# Mutating a helical minibinder against an SCP2 domain

The starting design was a 67-residue, three-helix minibinder, and its target was an SCP2 domain-containing protein from Alphaproteobacteria.

Target: MSRLHSLLHLPPPLLQPFCNIALEAVRRAHPGMFSRMGRHEGAWFEIRPQDAPVAFYLHASGFSARLVVQPVAKAPPFPPAATMTAPLAILMALLSGSADGDALFFGRDLHITGNMEAVLALRNALDAATINLHEDLTGLLGPLSILLPGTCP

Starting design: SKKLKKKLKKAIKYFKKNFPNGKEYRIAMDFFEPLIDHEDDDEDDKILLALFLLLFKQLIKKAKKKQ

This is the structural model for those sequences.
């Protein structure tokens, strides 16, 4: 695990903008991905990387998606339908829909509690989207002129 | 990815010149500055570069609103 893992050791208030950015990039690139979840759209999911001191809370709503990061000891912002606990590398591989998703999903490294139907709905949405976080973030960047105004002081 | 590293270098220079006292800028700069000199074959490094440039865009927008 490299600098991405190290990033998760920053204080959660500094991490929240990265969560917002990552979610925006994914939603822009994969519109309607949460709509595939049917009756489970709008559920909250708790995602706990075992190798980081934070937890993530995903509101899987096509209309109002949110990704909240908090210290592991803090109460969830909303009651999650399910909790998924694994090392960060496993969670990132599941996000991307990598080649052996069934082995990762049903393997011993991923612990799931709560509403399994909701988790399977989320997994199906992720698999169908085939998220590539690097490509999605790059697509959101746009022209460099947006980052450096034309009238720089 | 070389193109992104050039953008990162320009973004860091712009922040240092225009927002030298921002605490959140300092933390972001210190974390991402080492990526300028690194050969970019790690997927995590590509994600981090893109995250930084997008954060940079957001921070510039926020700083302009305060002025």
């Amino acid at each position: 695990m490299s600098r991405l893992h190290s990033l998760l050791h920053l204080p959660p208030p500094l991490l929240q903008p990265f969560c917002n950015i990552a979610l925006e990039a994914v939603r822009r690139a994969h519109p309607g991905m949460f709509s595939r979840m049917g009756r489970h759209e709008g559920a909250w999911f708790e995602i706990r990387p075992q190798d980081a001191p934070v937890a993530f809370y995903l509101h899987a709503s096509g209309f109002s998606a949110r990704l909240v990061v908090q210290p592991v000891a803090k109460a969830p912002p909303f009651p999650p339908a399910a909790t998924m606990t694994a090392p960060l590398a496993i969670l990132m591989a599941l996000l991307s829909g990598s080649a052996d998703g069934d082995a990762l999903f049903f393997g011993r490294d991923l612990h799931i509690t709560g509403n399994m139907e909701a988790v399977l709905a989320l997994r199906n949405a992720l698999d169908a989207a085939t998220i590539n976080l690097h490509e999605d973030l790059t697509g959101l960047l746009g022209p460099l002129s947006i980052l450096l105004p034309g009238t720089c002081p | 990815s070389k193109k992104l590293k050039k953008k990162l270098k320009k973004a860091i220079k712009y922040f240092k010149k225009n927002f030298p006292n921002g605490k959140e800028y300092r933390i972001a700069m210190d974390f991402f500055e080492p990526l300028i000199d690194h050969e970019d074959d790690d997927e995590d490094d590509k994600i981090l570069l893109a995250l930084f440039l997008l954060l940079f865009k957001q921070l510039i927008k926020k700083a302009k609103k305060k002025q």

Binder helix 3 lay across a hydrophobic surface that included target Phe18, Ile21, Leu137 and Leu141. Helix 2 met target Leu7 and Leu14, and helix 1 reached the target's C-terminal stretch. The starting sequence served as the first working design. All structures and binding outcomes here were computed from modeled complexes, not measured.

## 1. p.Ala50Arg/p.Lys64Phe

Predicted affinity after p.Ala50Arg/p.Lys64Phe fell sharply, and no reliable complex emerged. In helix 3, Ala50 had rested against target Leu137, and Lys64 against target Pro149. A long, charged arginine probably fitted poorly where a methyl group had sat, although either mutation could have contributed.

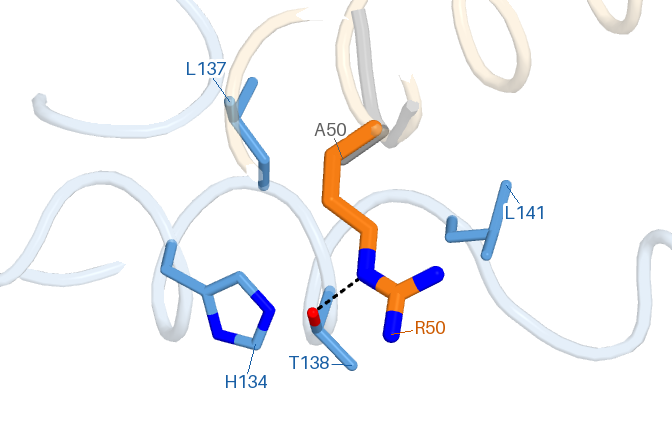
Binder p.Ala50Arg is shown near target His134, Leu137 and Leu141, with the old side chain gray, the new one orange and target residues blue. In every panel, a dashed line is a polar contact in that particular model; the text follows the consensus of the predictions, so the two can differ.

## 2. p.Leu35Met/p.Leu55Glu

Next came p.Leu35Met/p.Leu55Glu, which badly hurt predicted binding and left the binder's placement uncertain. Leu35 in helix 2 had contacted target Arg3, while Leu55 in helix 3 had covered target Phe18 and Ile21. Burying a carboxylate against those nonpolar residues seemed the likelier problem.

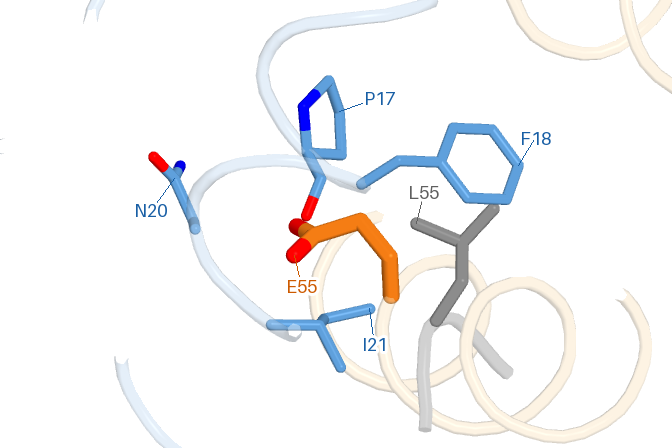
Binder p.Leu55Glu is shown with target Pro17, Phe18 and Ile21.

## 3. p.Ile27Gln/p.Asp45Asn

The binder with p.Ile27Gln/p.Asp45Asn was expected to bind about as avidly as the working design, which stayed in place. Gln27 only grazed target Pro11 and Leu14, whereas Ile27 had packed against the latter. Neutral Asn45 gave up the salt bridge to target Arg3. Apparently neither original contact was essential.

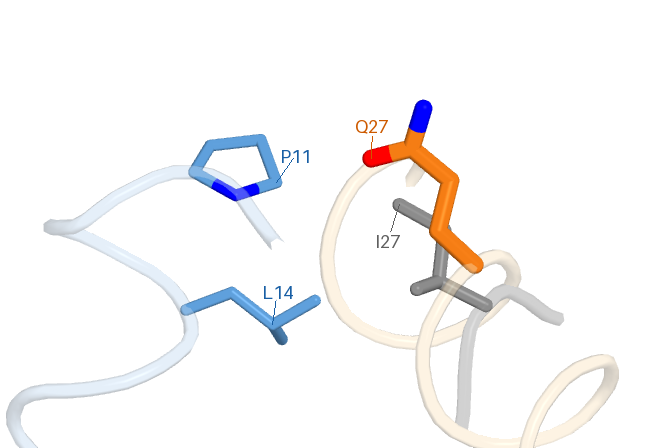
Binder p.Ile27Gln is shown with target Pro11 and Leu14.

## 4. p.His38Asp/p.Asp45Leu

Modeled affinity improved after p.His38Asp/p.Asp45Leu. In the loop before helix 3, His38 had scarcely reached target Arg3; Asp38 formed a salt bridge with it, as did binder Asp40 and Asp42. Leu45 traded its predecessor's salt bridge for packing against target Arg3 and Pro149. The acidic loop appeared to take over the charge pairing, and this became the working design.

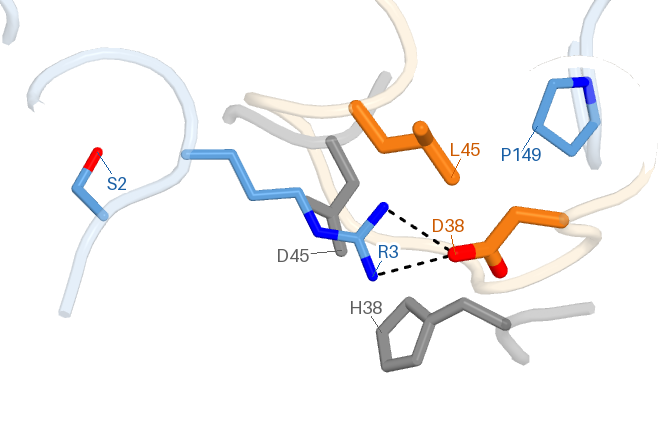
Binder p.His38Asp and p.Asp45Leu are shown with target Ser2, Arg3 and Pro149.

## 5. p.Leu45Phe/p.Phe52Tyr

The pair p.Leu45Phe/p.Phe52Tyr weakened predicted binding. Phe45 left target Pro149 for target Leu4 and Leu7 while keeping Arg3. Tyr52, replacing a phenylalanine with little contact, hydrogen-bonded to the backbone of target Leu14. However, the binder shifted, and its Lys46 and Ile47 lost packing against target His134 and Leu133, respectively, which may have outweighed the gains.

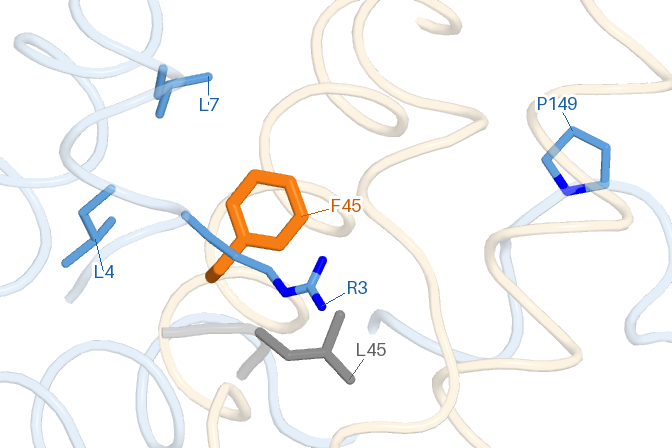
Binder p.Leu45Phe is shown with target Arg3, Leu4, Leu7 and Pro149.

## 6. p.Leu4Glu/p.Leu45Phe

With p.Leu4Glu/p.Leu45Phe, the binder was expected to bind far less avidly than the working design, and it could not be docked convincingly. Binder Leu4 in helix 1 had met target Ile146, a poor partner for a charge. Phe45 had also appeared in design 5, so its share of the loss remained unclear.

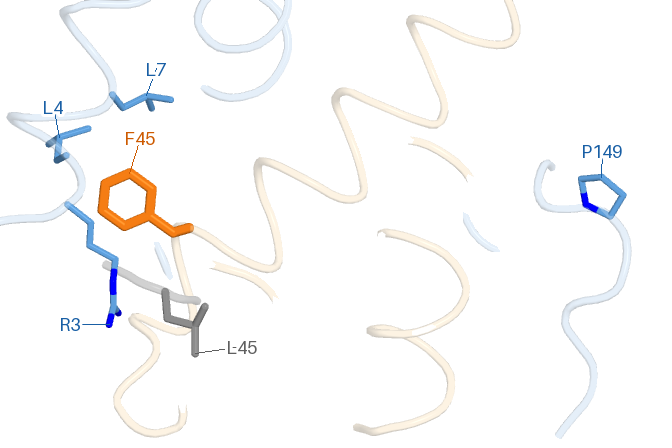
Binder p.Leu45Phe is shown beside target Arg3, Leu4, Leu7 and Pro149.

## 7. p.Leu53Phe/p.Leu54Ser

Computed affinity after p.Leu53Phe/p.Leu54Ser dropped steeply, with no dependable binding mode. In helix 3, Leu54 had nestled among target Ile21, Leu137, Leu140 and Leu141, and Leu53 had met target Leu141 and Leu147. Small, polar serine probably left that patch unfilled, and phenylalanine may have crowded its edge.

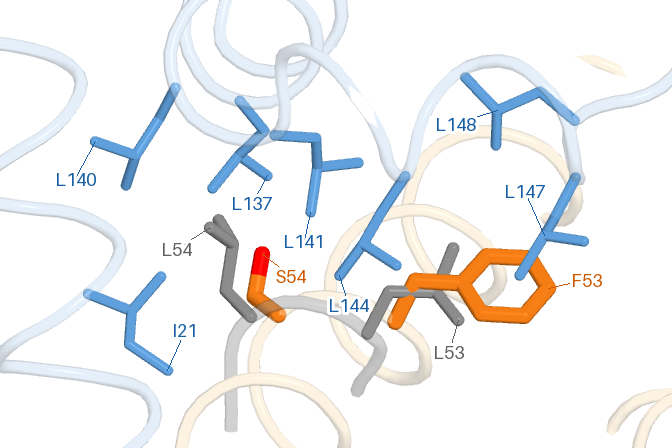
Binder p.Leu53Phe and p.Leu54Ser are shown with target residues including Ile21, Leu137, Leu141 and Leu147.

## 8. p.Phe31Leu/p.Glu39Ile

Introducing p.Phe31Leu/p.Glu39Ile hurt predicted binding. Phe31 in helix 2 had spanned target Ser6, Leu7 and Leu10, but the smaller leucine kept only Leu10. Ile39, at a previously disengaged loop position, found target Leu7. The binder moved and its loop aspartates lost their salt bridges to target Arg3, plausibly a poor exchange.

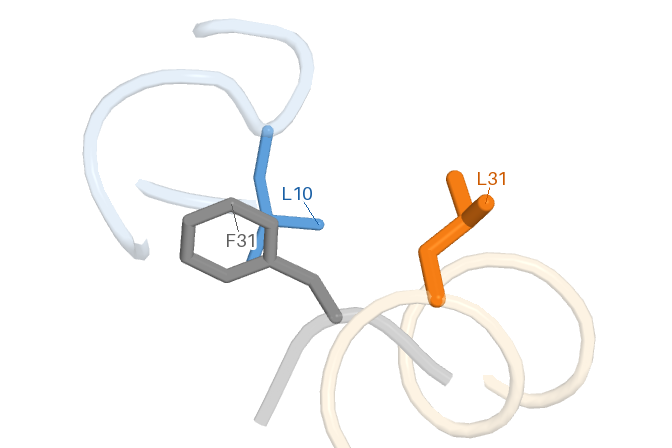
Binder p.Phe31Leu is shown with target Leu10, with the old binder overlaid on the new pose.

## 9. p.Ala28Val/p.Leu45Tyr

The binder carrying p.Ala28Val/p.Leu45Tyr was predicted to bind more avidly than the working design and replaced it. Val28 in helix 2 kept alanine's contact with target Leu14, perhaps filling the space more fully. Tyr45 merely brushed target Arg3, where leucine had packed, while binder Asp40 gained packing there. The contacts did not clearly explain the improvement.

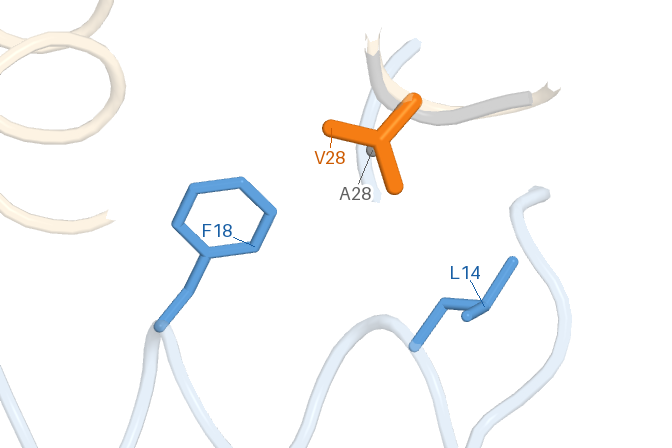
Binder p.Ala28Val is shown with target Leu14 and Phe18.

## 10. p.Tyr25Arg/p.Leu35Phe

Predicted affinity was greatly reduced after p.Tyr25Arg/p.Leu35Phe. Neither residue at helix 2 position 25 held a steady target contact, and Phe35 packed against target Arg3 more than leucine had. These contacts did not account for the loss.

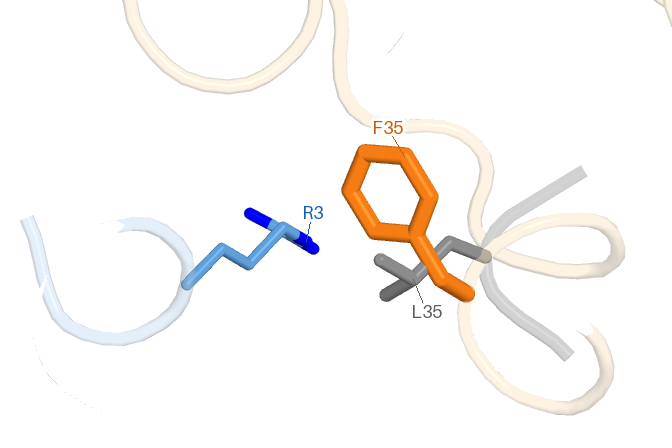
Binder p.Leu35Phe is shown with target Arg3.

## 11. p.Glu43Gly/p.Asp44Glu

The combination p.Glu43Gly/p.Asp44Glu severely impaired modeled binding and gave no trustworthy complex. At the start of helix 3, Glu43 had lightly touched target Asn132 and His134, and Asp44 had leaned on target Leu4. Flexible glycine may have loosened this turn of helix.

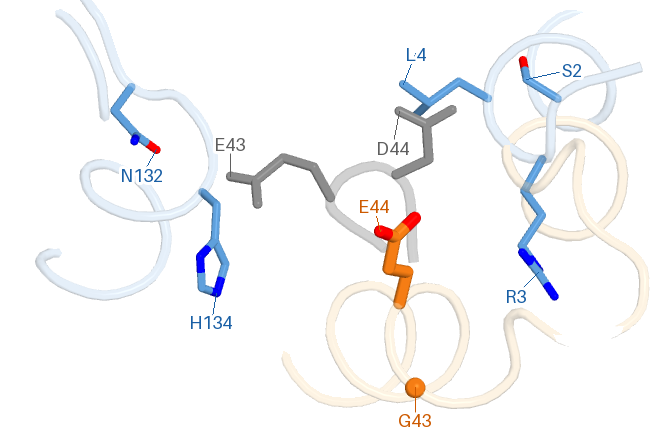
Binder p.Glu43Gly and p.Asp44Glu are shown near target Arg3, Leu4 and His134, with the variant overlaid on the earlier pose.

## 12. p.Ala50Gln/p.Leu51Gly

With p.Ala50Gln/p.Leu51Gly, the binder was expected to bind much less avidly than the working design, and its position was unresolved. Leu51 had bridged target Phe18, Ile21 and Leu137, so glycine probably left a cavity and weakened helix 3. Gln50, like Arg50 earlier, put a larger polar group where alanine had met target Leu137.

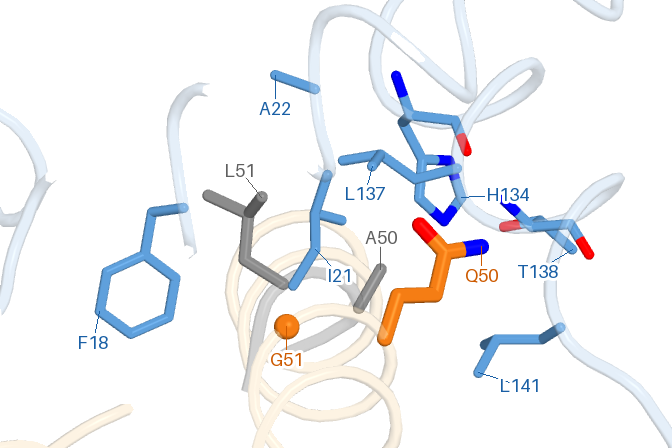
Binder p.Ala50Gln and p.Leu51Gly are shown near target Phe18, Ile21 and Leu137, with the variant overlaid on the earlier pose.

## 13. p.Leu8Arg/p.Lys46Phe

Modeled affinity after p.Leu8Arg/p.Lys46Phe was much lower. Phe46 retained lysine's contact with target His134 and added Pro149, but neighboring binder Ile47 lost His134. Arg8 skimmed target Leu147 and Pro149. Leu8 had made no steady target contact and may have supported the binder's own core, where a charge would be costly.

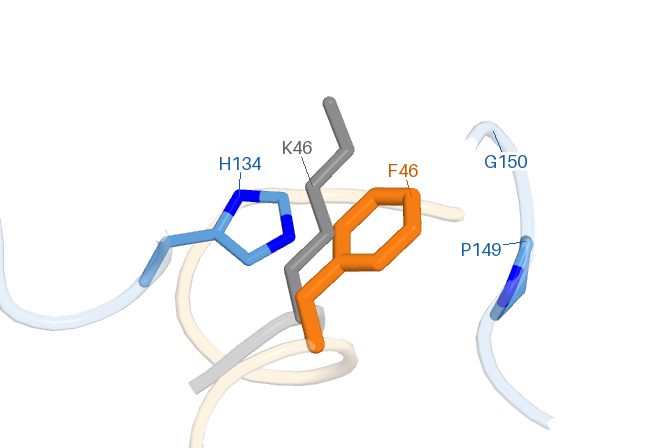
Binder p.Lys46Phe is shown with target His134, Pro149 and Gly150.

## 14. p.Glu24Asp/p.Asp42Thr

Making p.Glu24Asp/p.Asp42Thr did considerable harm to predicted binding, and the binder found no convincing placement. Glu24 in helix 2 and Asp42 in the loop had only grazed target Leu14 and Arg3, respectively. Such light contacts explained little, although threonine did remove a negative charge near the arginine.

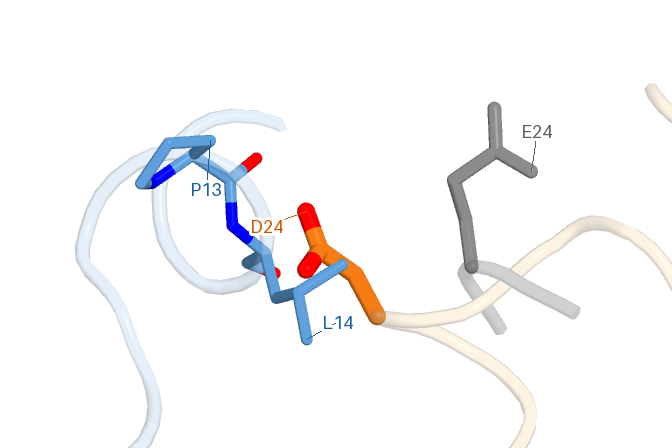
Binder p.Glu24Asp is shown near target Pro13 and Leu14, with the variant overlaid on the earlier pose.

## 15. p.Ile27Pro/p.Asp44Glu

The binder with p.Ile27Pro/p.Asp44Glu was predicted to bind far more avidly than the working design and took its place. Longer than aspartate, Glu44 kept the packing on target Leu4 and added hydrogen bonds to target Ser2 and the backbone of Arg3 and Leu4. Pro27 preserved the contact with target Leu14, and binder Leu51 gained target Ala22. The hydrogen bonds offered a plausible explanation, but Glu44 had also been in design 11, so any benefit depended on the accompanying residues.

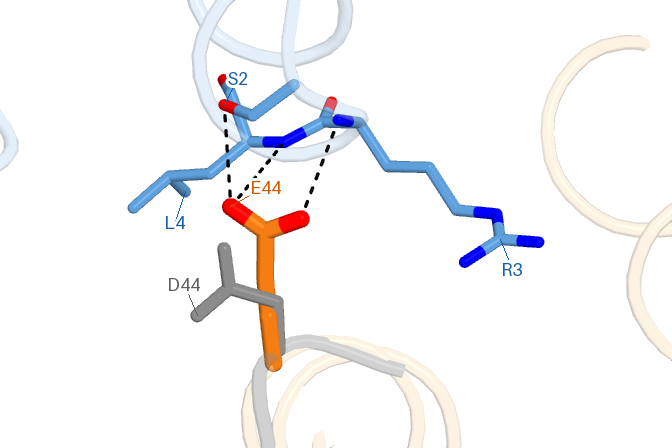
Binder p.Asp44Glu is shown with target Ser2, Arg3 and Leu4.

## 16. p.Lys46Asp/p.Lys57Arg

Computed affinity declined after p.Lys46Asp/p.Lys57Arg. Asp46 hydrogen-bonded to target His134 but lacked lysine's contact with Pro149. Arg57 left target Leu144 and only brushed Leu140 and Leu141. Binder Leu51 and Leu55 also lost target Ala22 and Ile21, respectively, suggesting that the hydrogen bond did not repay the lost packing.

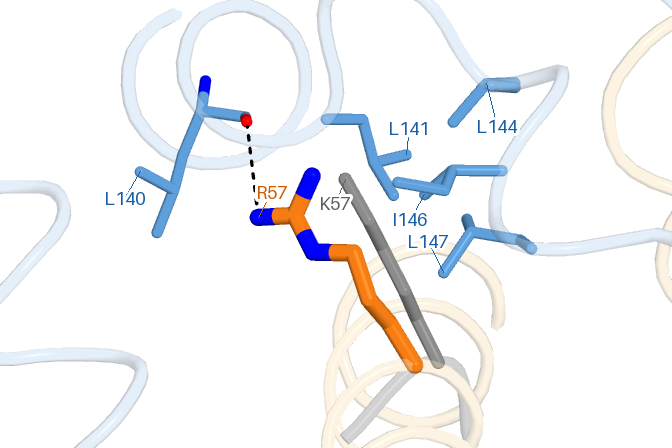
Binder p.Lys57Arg is shown with target residues including Leu140, Leu141 and Leu144.

## 17. p.Lys3Glu/p.Leu55Phe

The pair p.Lys3Glu/p.Leu55Phe was detrimental to predicted binding. Binder position 3 in helix 1 had no lasting target contact with either charge. Phe55 kept target Pro17 and Phe18 but lost Ile21, so the flat ring probably fitted less well than branched leucine.

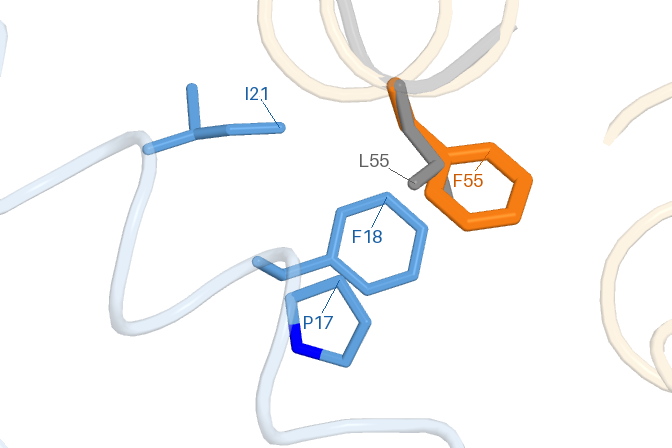
Binder p.Leu55Phe is shown with target Pro17, Phe18 and Ile21.

## 18. p.Lys5Tyr/p.Gln58Trp

With p.Lys5Tyr/p.Gln58Trp, the binder was expected to bind about as avidly as the working design, which was retained. Tyr5 in helix 1 lost lysine's faint contact with target Leu147. Trp58 in helix 3 met target Pro17 in place of Ile21, apparently an even trade.

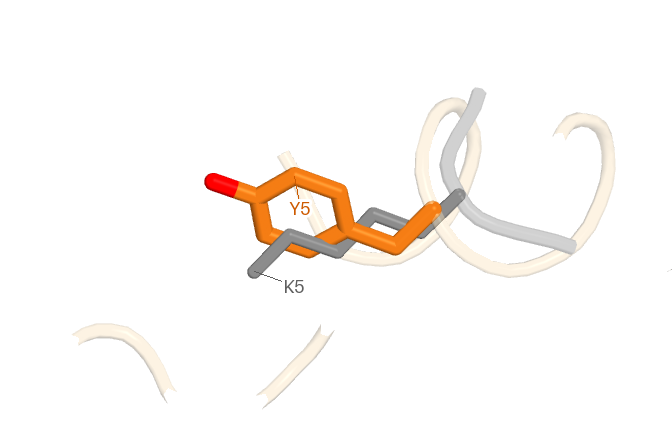
Binder p.Lys5Tyr is shown, with no target residue close enough to draw.

## What the predictions favored

The best binder was design 15, which carried p.Ile27Pro/p.Ala28Val/p.His38Asp/p.Asp44Glu/p.Asp45Tyr relative to the start. Its interface was modeled with confidence, and its predicted binding was far stronger than the starting design's.

Final design: SKKLKKKLKKAIKYFKKNFPNGKEYRPVMDFFEPLIDDEDDDEEYKILLALFLLLFKQLIKKAKKKQ

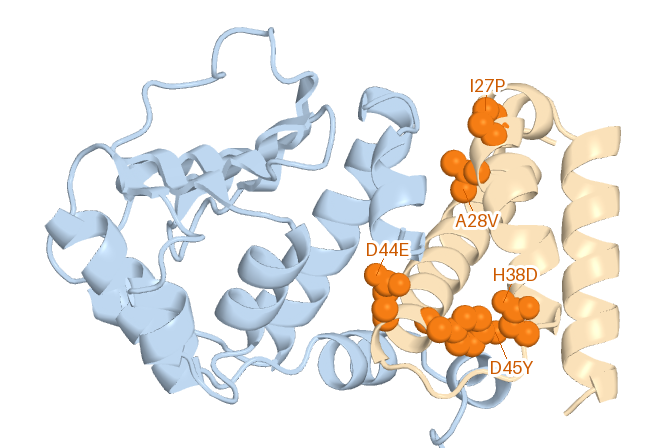
The final complex is shown with the target pale blue, the binder pale orange and side chains that differ from the start as orange spheres.

Because mutations came in pairs, individual preferences remained inferences. The predictions favored a hydrophobic face on binder helix 3, with leucines at 51, 53, 54 and 55 covering target Phe18, Ile21, Leu137 and Leu141, and a small alanine at 50. Binder Phe31 and Phe32 covered target Leu7, Val28 met target Leu14 and Phe18, and binder Leu4 met target Ile146.

At the target's N-terminus, the models favored acidic side chains: binder Asp38 and Asp40 paired with target Arg3, and Glu44 reached the nearby backbone. The lysines at binder positions 46 and 57 seemed worth keeping for their packing, while positions 27 and 45 accepted varied chemistry.

The predictions argued against charged, polar or undersized replacements in the hydrophobic face, larger residues at binder position 50, glycine in helix 3, and new contacts that came with a shift of the whole binder.